Interviewer: The target is a HEPN domain-containing protein from Archaea, and the sequence may be one domain of it: MRDVSEYLVFVERARRAEKAFKILWKNGLYEDALSRGYYAIIHLCFAILIKNDLTIPKTHAGLIAKLWQCRKDLKLDEKTIKSISRIQSLRESSDYGVVPTITEDDLKVVEEVIRNLKEVLGC
The starting binder is a nanobody, numbered straight along the chain as shown: EVQLVESGGGLVQAGESLRLSCAASGSTSSILAMGWYRQPPGKQREGVAAITISDLKGYAESVKGRFAISKANAKNTVYLQMNSLRPEDTAVYYCKVLTNYGNYWGQGTQVTVSS

The predicted pose of the binder on its target:
Amino acid sequence: MRDVSEYLVFVERARRAEKAFKILWKNGLYEDALSRGYYAIIHLCFAILIKNDLTIPKTHAGLIAKLWQCRKDLKLDEKTIKSISRIQSLRESSDYGVVPTITEDDLKVVEEVIRNLKEVLGC
Amino acid sequence: EVQLVESGGGLVQAGESLRLSCAASGSTSSILAMGWYRQPPGKQREGVAAITISDLKGYAESVKGRFAISKANAKNTVYLQMNSLRPEDTAVYYCKVLTNYGNYWGQGTQVTVSS
């Protein structure tokens, strides 16, 4: 791994975001929890790419495309990648002031993706 | 806006130890992580070890158990303790500082391990 310091910063950012996600969820702040959970997911994805000496895409569409392209080498299942795309769409709708109701089930999906990505990363 | 000064390189025999130091100055409040990279002769630069401001540490697989990274927060200084050195550890060692505003590199210090 050529980019050790970047790898560690992404892991640290993801860990802090996951902590915030859990606190916000427990306190009923579902929209904010989704936002922090998505931030954790993105940084875990960046850490996985850096660990495999791959470049970080500059866009969310580029990230999703790269995860699909490298899925087998990264040992990511298709369900996880589809879930990341869904979570991104939910976050984008919320950011535009359109208020989709963020549900408990949405946050459970975020939690499952975080767990799967951590298993792939080995942490 | 961050200046880095490396020290502690040199010529040693296989099995011996060296300690590298890197002192940061300037806009140090923005530092997220400090680390060590190395460039072996004729090869690409590779990561060796890094430490974050919250003391999360990481190592390259080739150096785990032999090298230890630490920091002295009051001095904005990171250290690399290199034990059980091998000829393949021969490289120019660079300090790197990652900040919110960019990355900064030291001048490099030569480490040569003879068999």
Both the structures and the binding effects discussed here are computed, not measured, so every effect is a prediction. Take I53T + G58D first, both in the binder's CDR2 loop. How does this design alter the way the binder recognises the target?

Designer: Recognition is predicted to improve, so both replacements are carried forward. I53 had no steady contact with the target, while T53 hydrogen-bonds to the target's E12 and R16. G58 only grazed V4 and L8. D58 forms a salt bridge with R2, hydrogen-bonds to Y7 and packs against it. A likely reason is that polar and acidic side chains suit this polar, partly basic surface better. The two arrived together, so neither can claim the gain alone.

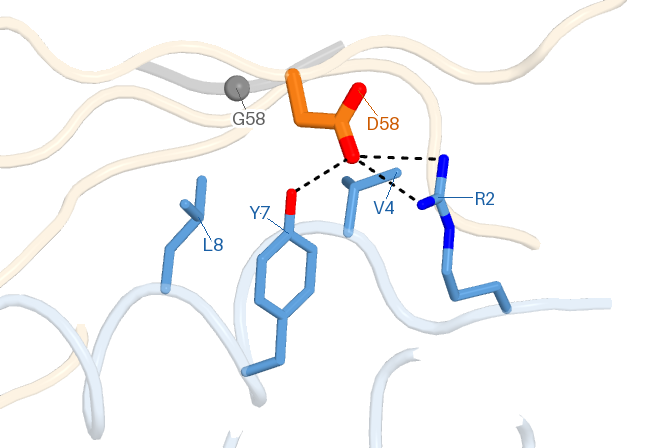
Close-up of G58D, with the old side chain in gray, the new one in orange and the target's R2, V4, Y7 and L8 in blue. Only one of the repeated predictions is pictured each time, with dashes for its possible hydrogen bonds; the text counts only contacts that most of the models share.

Interviewer: Next is D58G + N100D, the second of these in CDR3. Will the target be bound less tightly?

Designer: Yes, far less tightly by prediction, and the current lead stays. D58 was holding R2 and Y7, and N100 was only brushing the target's R13. With both replaced, the model finds no placement it can trust, so there are no new contacts to read. Glycine has no side chain to replace the aspartate's charge, which probably hurts. The part played by N100D can't be separated out.

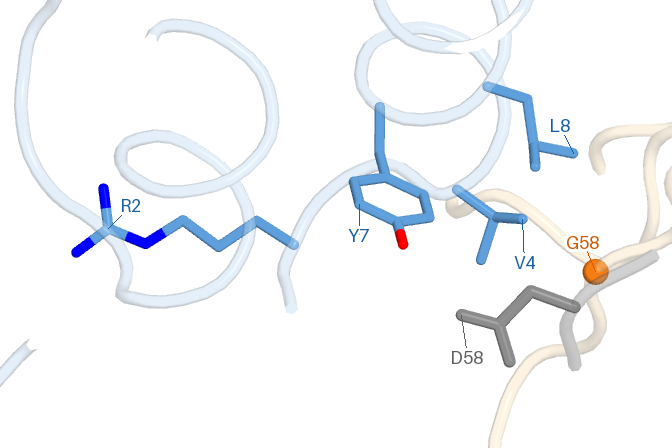
Close-up of D58G, with the target's R2, V4, Y7 and L8.

Interviewer: Now S54N + L56V, both in CDR2. Should I expect this to leave binding to the target intact, or change it?

Designer: Change it, much for the worse, as modelled. In the current lead, S54 hydrogen-bonds to E12 and R15 and lies against R15, while L56 packs on L8 and V11. The variant has no reliable docked arrangement. Asparagine is still polar but larger than serine, so crowding is one possible cause. Valine is only a little smaller than leucine, and the contacts don't show which replacement matters more. Neither is kept.

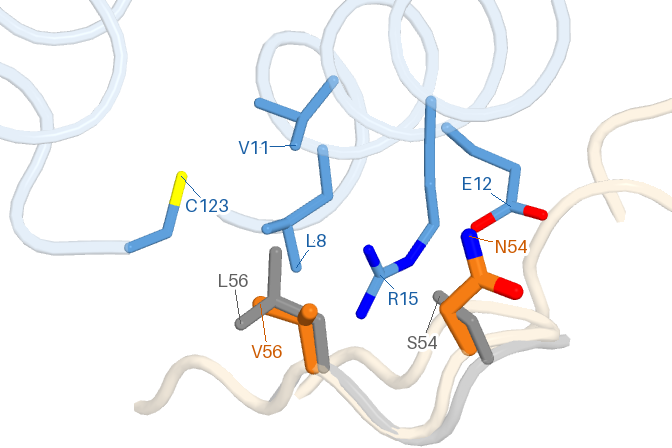
Close-up of S54N and L56V laid onto the earlier design's pose, with the target's L8, V11, E12, R15 and C123.

Interviewer: Position 56 again, with a CDR3 partner: L56D + L98I. Could that cost the binder some of its grip on the target?

Designer: No, the grip is predicted to tighten, and both replacements join the current lead. L56 gives up its packing on L8 and V11, and D56 forms a salt bridge with R15 instead, despite sitting near the like-charged E12. At 98, leucine touched S5 and V9, and isoleucine keeps only V9. S54 gains a backbone hydrogen bond to E12 but loses its contacts with R15. The new charge pairing with R15 may explain the gain, though L98I came with it.

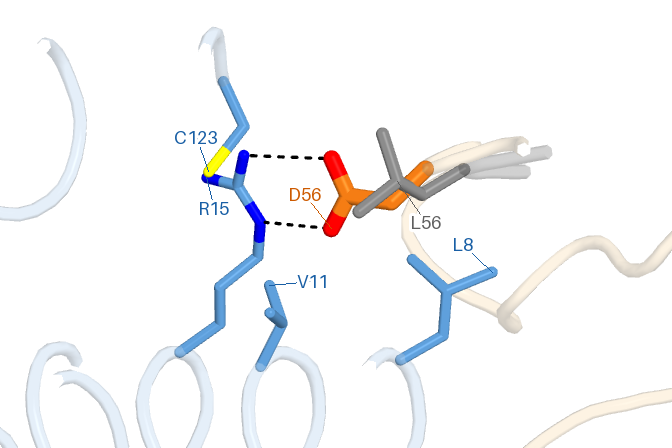
Close-up of L56D, with the target's L8, V11, R15 and C123.

Interviewer: T52K + Y59N stays within CDR2. How does it alter recognition of the target?

Designer: Recognition worsens greatly in the predictions, so the current lead is unchanged. T52 packs on L8 and E12 and hydrogen-bonds to E12, while Y59 only skims V4. The variant yields no dependable pose. Lysine's charge should in principle suit E12, so its length is the likelier problem at a spot where threonine fits closely. Y59N may contribute too.

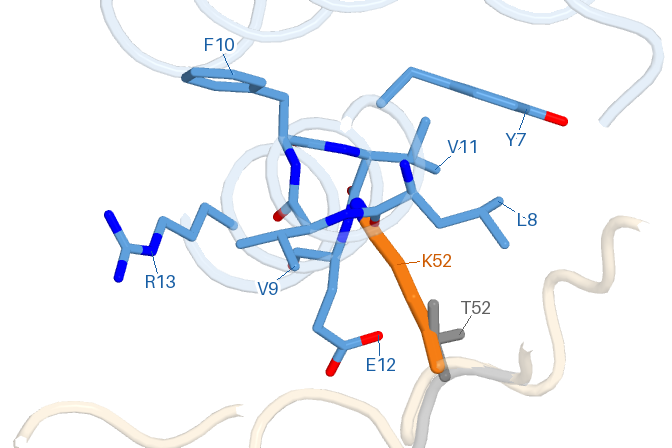
Close-up of T52K laid onto the earlier design's pose, with the target's Y7, L8, V9, F10, V11, E12 and R13.

Interviewer: Over to CDR1, with L32F + A33F. Is the target bound less tightly now?

Designer: Yes, much less tightly, according to the model. L32 packed on E12 and R16; F32 packs on V9 and E12. A33 hardly met V9, whereas F33 lies against S5 and V9. Around them, I31 and T53 both lose hydrogen bonds to R16, and A50 loses V4, although N100 picks up a hydrogen bond to R16. Two bulky aromatic rings side by side probably disturb the neighbouring contacts. The current lead stands.

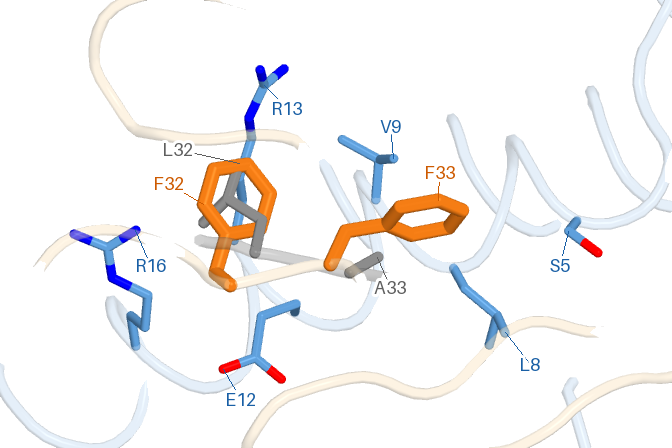
Close-up of L32F and A33F, with the target's S5, L8, V9, E12, R13 and R16.

Interviewer: What about L32N + I98V, one in CDR1 and one in CDR3? Does binding stay intact, or change?

Designer: It changes, and the predicted loss is large. L32 packs on E12 and R16 in the current lead, and I98 packs on V9. Once both are replaced, no trustworthy interface remains in the model. Asparagine gives up leucine's nonpolar surface, and valine is slightly smaller than isoleucine; the first looks like the bigger disturbance, but that is only an inference. Neither goes forward.

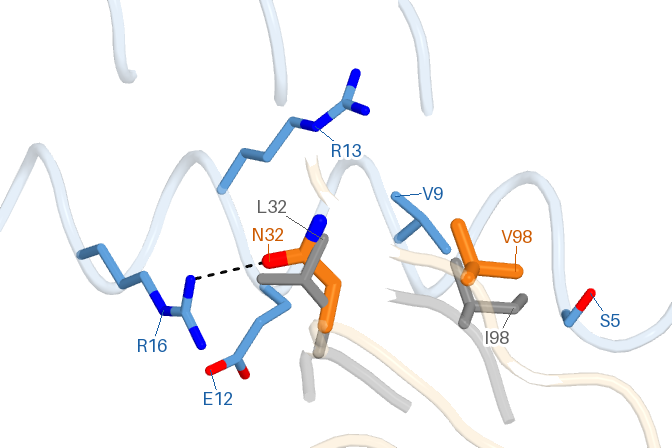
Close-up of L32N and I98V, with the target's S5, V9, E12, R13 and R16.

Interviewer: A33V + Y59K pairs CDR1 with CDR2. Could it cost the binder some of its grip?

Designer: No, the computed grip tightens, and both replacements are carried forward. A33 scarcely reached V9, while V33 packs on S5, L8 and V9. At 59, a faint touch on V4 becomes a faint touch on R2. D56 also gains packing on V11 and R15, and D58 on V4. Valine's extra nonpolar surface beside L8 and V9 is the plainest explanation, but Y59K can't be ruled out as a contributor.

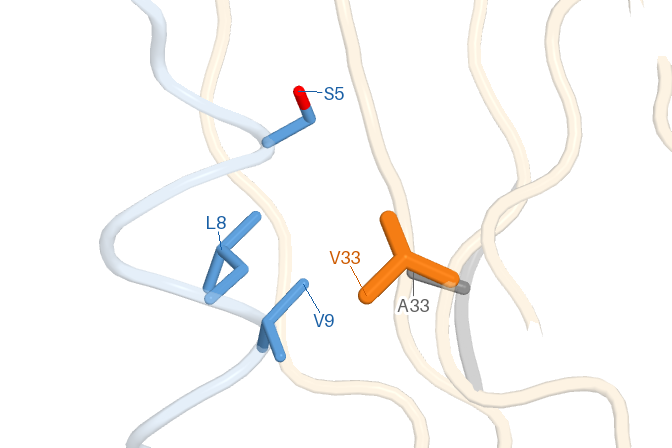
Close-up of A33V, with the target's S5, L8 and V9.

Interviewer: L32A + D56N returns to two familiar positions. How does recognition of the target fare?

Designer: It is predicted to worsen severely, so the current lead holds. L32 packed on E12, and A32 only grazes E12 and R16. D56 had a salt bridge with R15 and packed on V11 and R15; N56 keeps V11 alone. Asparagine carries no charge, so it can't form that salt bridge. It does remove the like charge near E12, yet no benefit shows. The blame can't be divided between the two replacements.

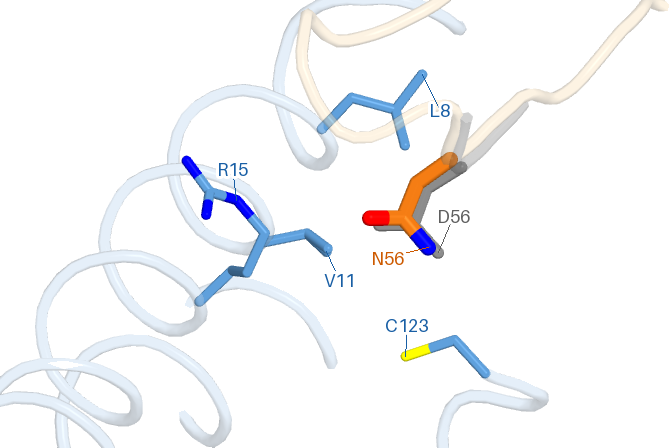
Close-up of D56N, with the target's L8, V11, R15 and C123.

Interviewer: Then I31V + K57A, in CDR1 and CDR2. Is the target bound less tightly?

Designer: No, about equally tightly, as far as the predictions can tell. I31 contacts R16 through a backbone hydrogen bond, and V31 keeps it, which makes sense because the side chain isn't what makes that bond. K57 and A57 both barely meet L8. D58 loses its packing on V4 without a visible penalty. With no gain, neither replacement is adopted.

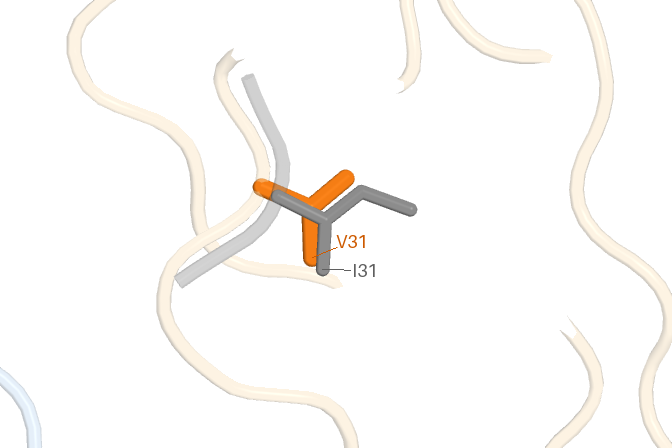
Close-up of I31V, where no target residue is close enough to be drawn.

Interviewer: T52L + D56E comes next, both in CDR2. Should I expect binding to stay intact or change?

Designer: Change, heavily for the worse in the model. T52 had packing on L8 and E12 plus a hydrogen bond to E12, and D56 had its salt bridge with R15. The variant gives no pose worth reading. Leucine's side chain can't hydrogen-bond to E12, and it is also larger than threonine. Glutamate keeps the negative charge but is longer than aspartate, so charge alone may not be enough at 56. The current lead remains.

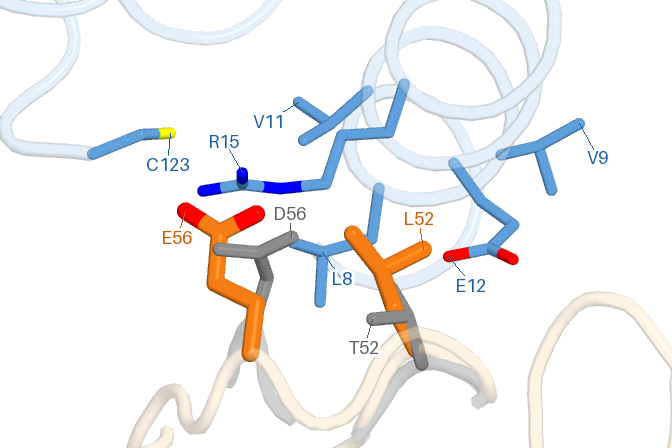
Close-up of D56E and T52L laid onto the earlier design's pose, with the target's L8, V9, V11, E12, R15 and C123.

Interviewer: L32N + A50G touches CDR1 and CDR2. Could it loosen the binder's grip?

Designer: Yes, it loosens a great deal by prediction. N32 swaps L32's packing on E12 for a hydrogen bond to R16. A50 packed on S5, and G50 merely grazes V4 and L8. Elsewhere, T53 loses its hydrogen bond to R16 and D58 its salt bridge with R2. One new polar contact evidently doesn't make up for those losses, though which replacement starts them is unclear. Neither is kept.

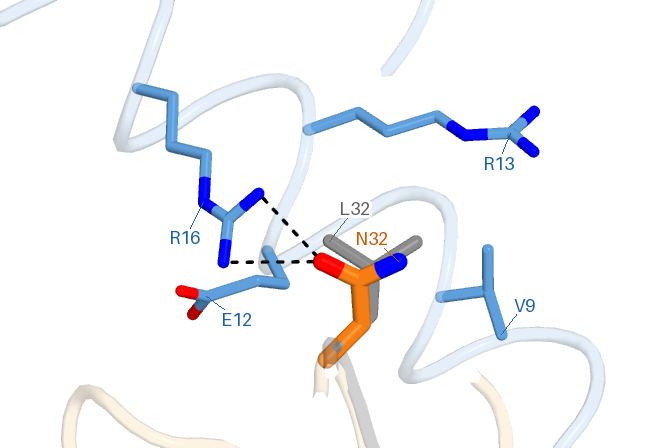
Close-up of L32N, with the target's V9, E12, R13 and R16.

Interviewer: D58M + I98S, in CDR2 and CDR3. What happens to recognition?

Designer: Recognition is predicted to worsen, though less drastically than in the last design. D58 had its salt bridge with R2, its hydrogen bond to Y7 and packing on V4 and Y7. M58 packs on Y7 and L8 only. I98 packed on S5 and V9, which S98 hardly touches. K96 gains a salt bridge with D3 and a hydrogen bond to S5, without rescuing the design. Methionine is uncharged and can't replace the pairing with R2, a probable part of the loss. The current lead stays.

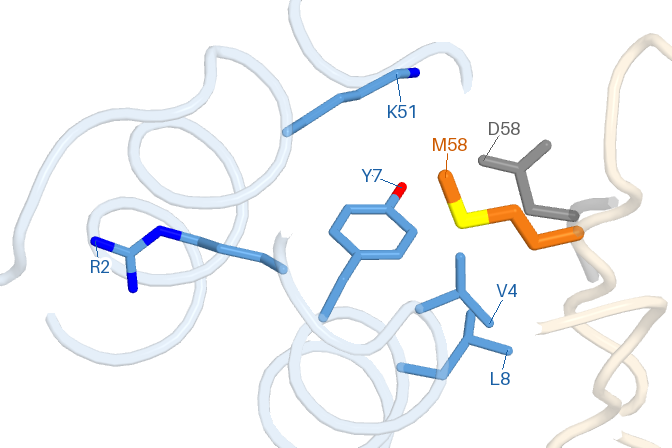
Close-up of D58M, with the target's R2, V4, Y7, L8 and K51.

Interviewer: And L32V + S54D? Is the target held less tightly?

Designer: Yes, far less tightly in the predictions. V32 still packs on E12 and adds V9. D54 keeps the backbone hydrogen bond to E12, but its negative charge now sits near that glutamate. It also packs on E12 and R15 and forms a salt bridge with K19, while D58 loses its hydrogen bond to Y7. Repulsion from E12 is a fair suspicion, with L32V as a possible accomplice. Nothing is carried forward.

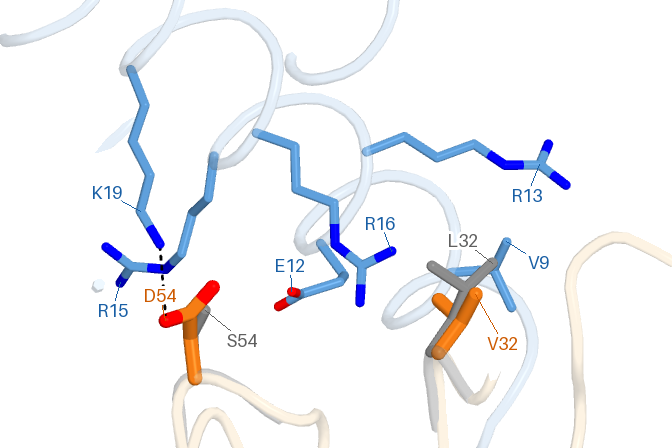
Close-up of S54D and L32V, with the target's V9, E12, R13, R15, R16 and K19.

Interviewer: T52Q + N100H: does binding survive intact, or change?

Designer: It changes, with a large predicted loss. T52 packs on L8 and E12 and hydrogen-bonds to E12; N100 only brushes R13. No dependable arrangement survives the two replacements. Glutamine can still hydrogen-bond, so its greater size is the more likely difficulty at 52. The faint contact at 100 says little about what N100H does. The current lead is untouched.

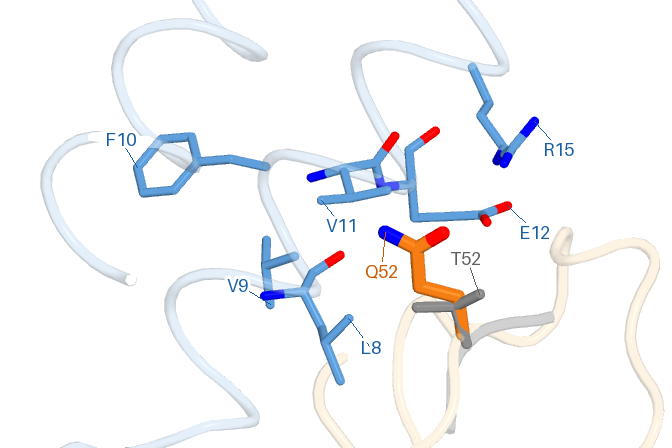
Close-up of T52Q laid onto the earlier design's pose, with the target's L8, V9, F10, V11, E12 and R15.

Interviewer: D56V + K59Y puts a nonpolar residue at 56. Could that cost some grip?

Designer: Yes, the grip is expected to loosen, though not collapse. V56 packs on L8, V11 and R15 but gives up D56's salt bridge with R15. Position 59 trades a faint touch on R2 for one on V4, and D58 loses its packing on V4. The missing charge pairing probably matters more than the added nonpolar contact, but K59Y is a confounder. Neither replaces what the current lead has.

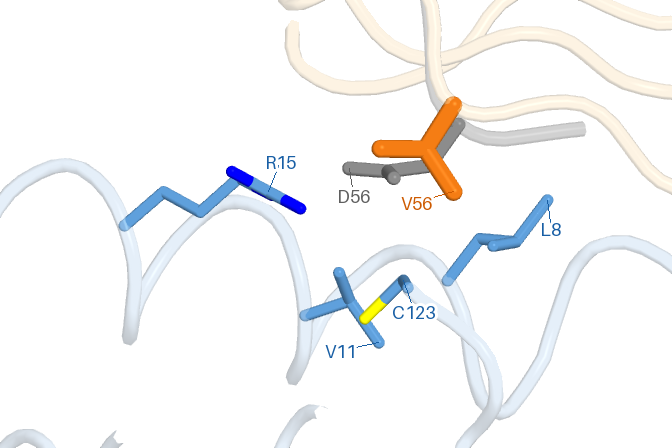
Close-up of D56V, with the target's L8, V11, R15 and C123.

Interviewer: A50L + S54V, both in CDR2. How does this alter recognition?

Designer: Recognition is predicted to become far worse. A50 packs on S5, and S54 hydrogen-bonds to E12 through both backbone and side chain. The variant offers no believable pose. Leucine is much bulkier than alanine, and valine's side chain can't hydrogen-bond, so either could be responsible. The current lead stays.

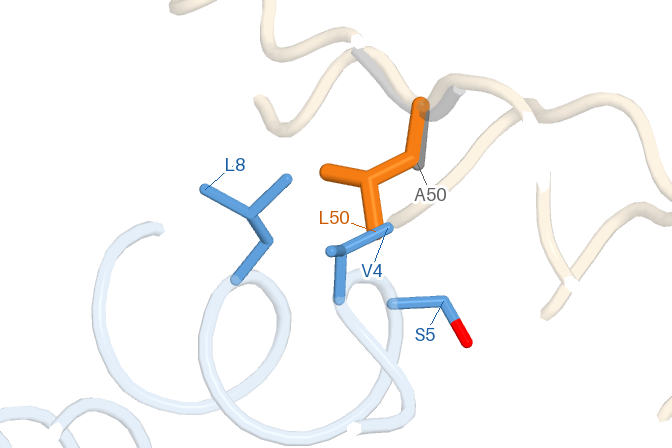
Close-up of A50L laid onto the earlier design's pose, with the target's V4, S5 and L8.

Interviewer: Now D56Y + N100M, in CDR2 and CDR3. Is the target bound less tightly?

Designer: Yes, less tightly, as computed. Y56 packs on Y7, L8, V11 and C123 and hydrogen-bonds to the backbone of L121, but the salt bridge with R15 is gone. S54 gains a hydrogen bond to R15 and packing on it. M100 grazes R16 where N100 grazed R13. Broad new contact apparently doesn't repay the lost charge pairing, though N100M may share the blame. Neither is kept.

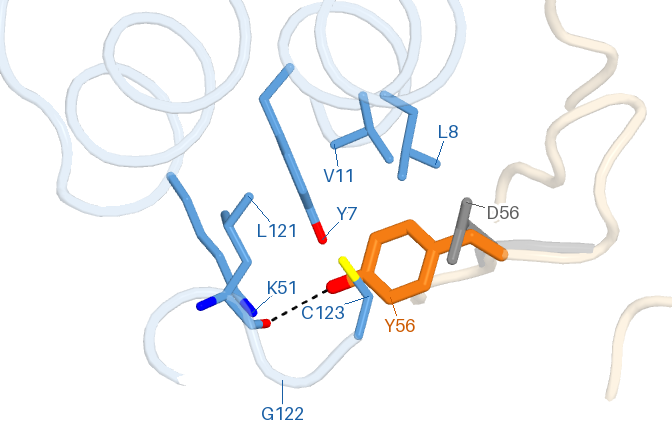
Close-up of D56Y, with the target's Y7, L8, V11, K51, L121, G122 and C123.

Interviewer: Where does that leave the design?

Designer: The best is the one reached with A33V + Y59K. It carries I53T, G58D, L56D, L98I, A33V and Y59K, and is predicted to bind far better than the start. Whether it really binds is unknown. Its sequence: EVQLVESGGGLVQAGESLRLSCAASGSTSSILVMGWYRQPPGKQREGVAAITTSDDKDKAESVKGRFAISKANAKNTVYLQMNSLRPEDTAVYYCKVITNYGNYWGQGTQVTVSS

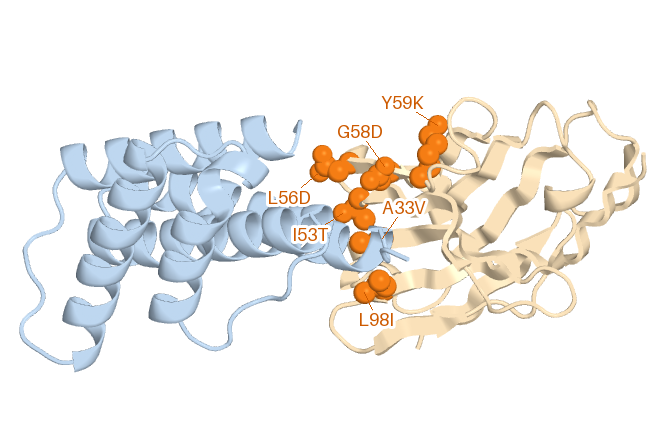
The whole final complex, with the target in pale blue, the binder in pale orange and the side chains that differ from the start as orange spheres.

Interviewer: So what does this target want from a binder?

Designer: The predictions favor acids facing its arginines: aspartate at 58 for R2 and Y7, and aspartate at 56 for R15. Every replacement tried for either aspartate fell back, including glutamate at 56.

Near E12, they favor small, uncharged polar residues: threonine at 52 and serine at 54. The alternatives tried there were all larger and all did far worse. Threonine at 53 also serves E12 and R16, but it was tried only once.

Around S5, L8 and V9, they favor modest nonpolar side chains: valine at 33 and isoleucine at 98. Leucine at 32 also looks worth keeping, since phenylalanine, asparagine, alanine and valine all came with large losses. Alanine at 50 seems best left alone, as both glycine and leucine accompanied large losses.

Positions 31 and 57 appear tolerant of the small changes tried. Positions 59 and 100 touch the target too faintly to teach much.

What to avoid is bulk at 52, a negative charge at 54, and trading the salt bridges for broader nonpolar contact. These replacements always came in pairs, so each lesson about a single position is a lean, not a proof.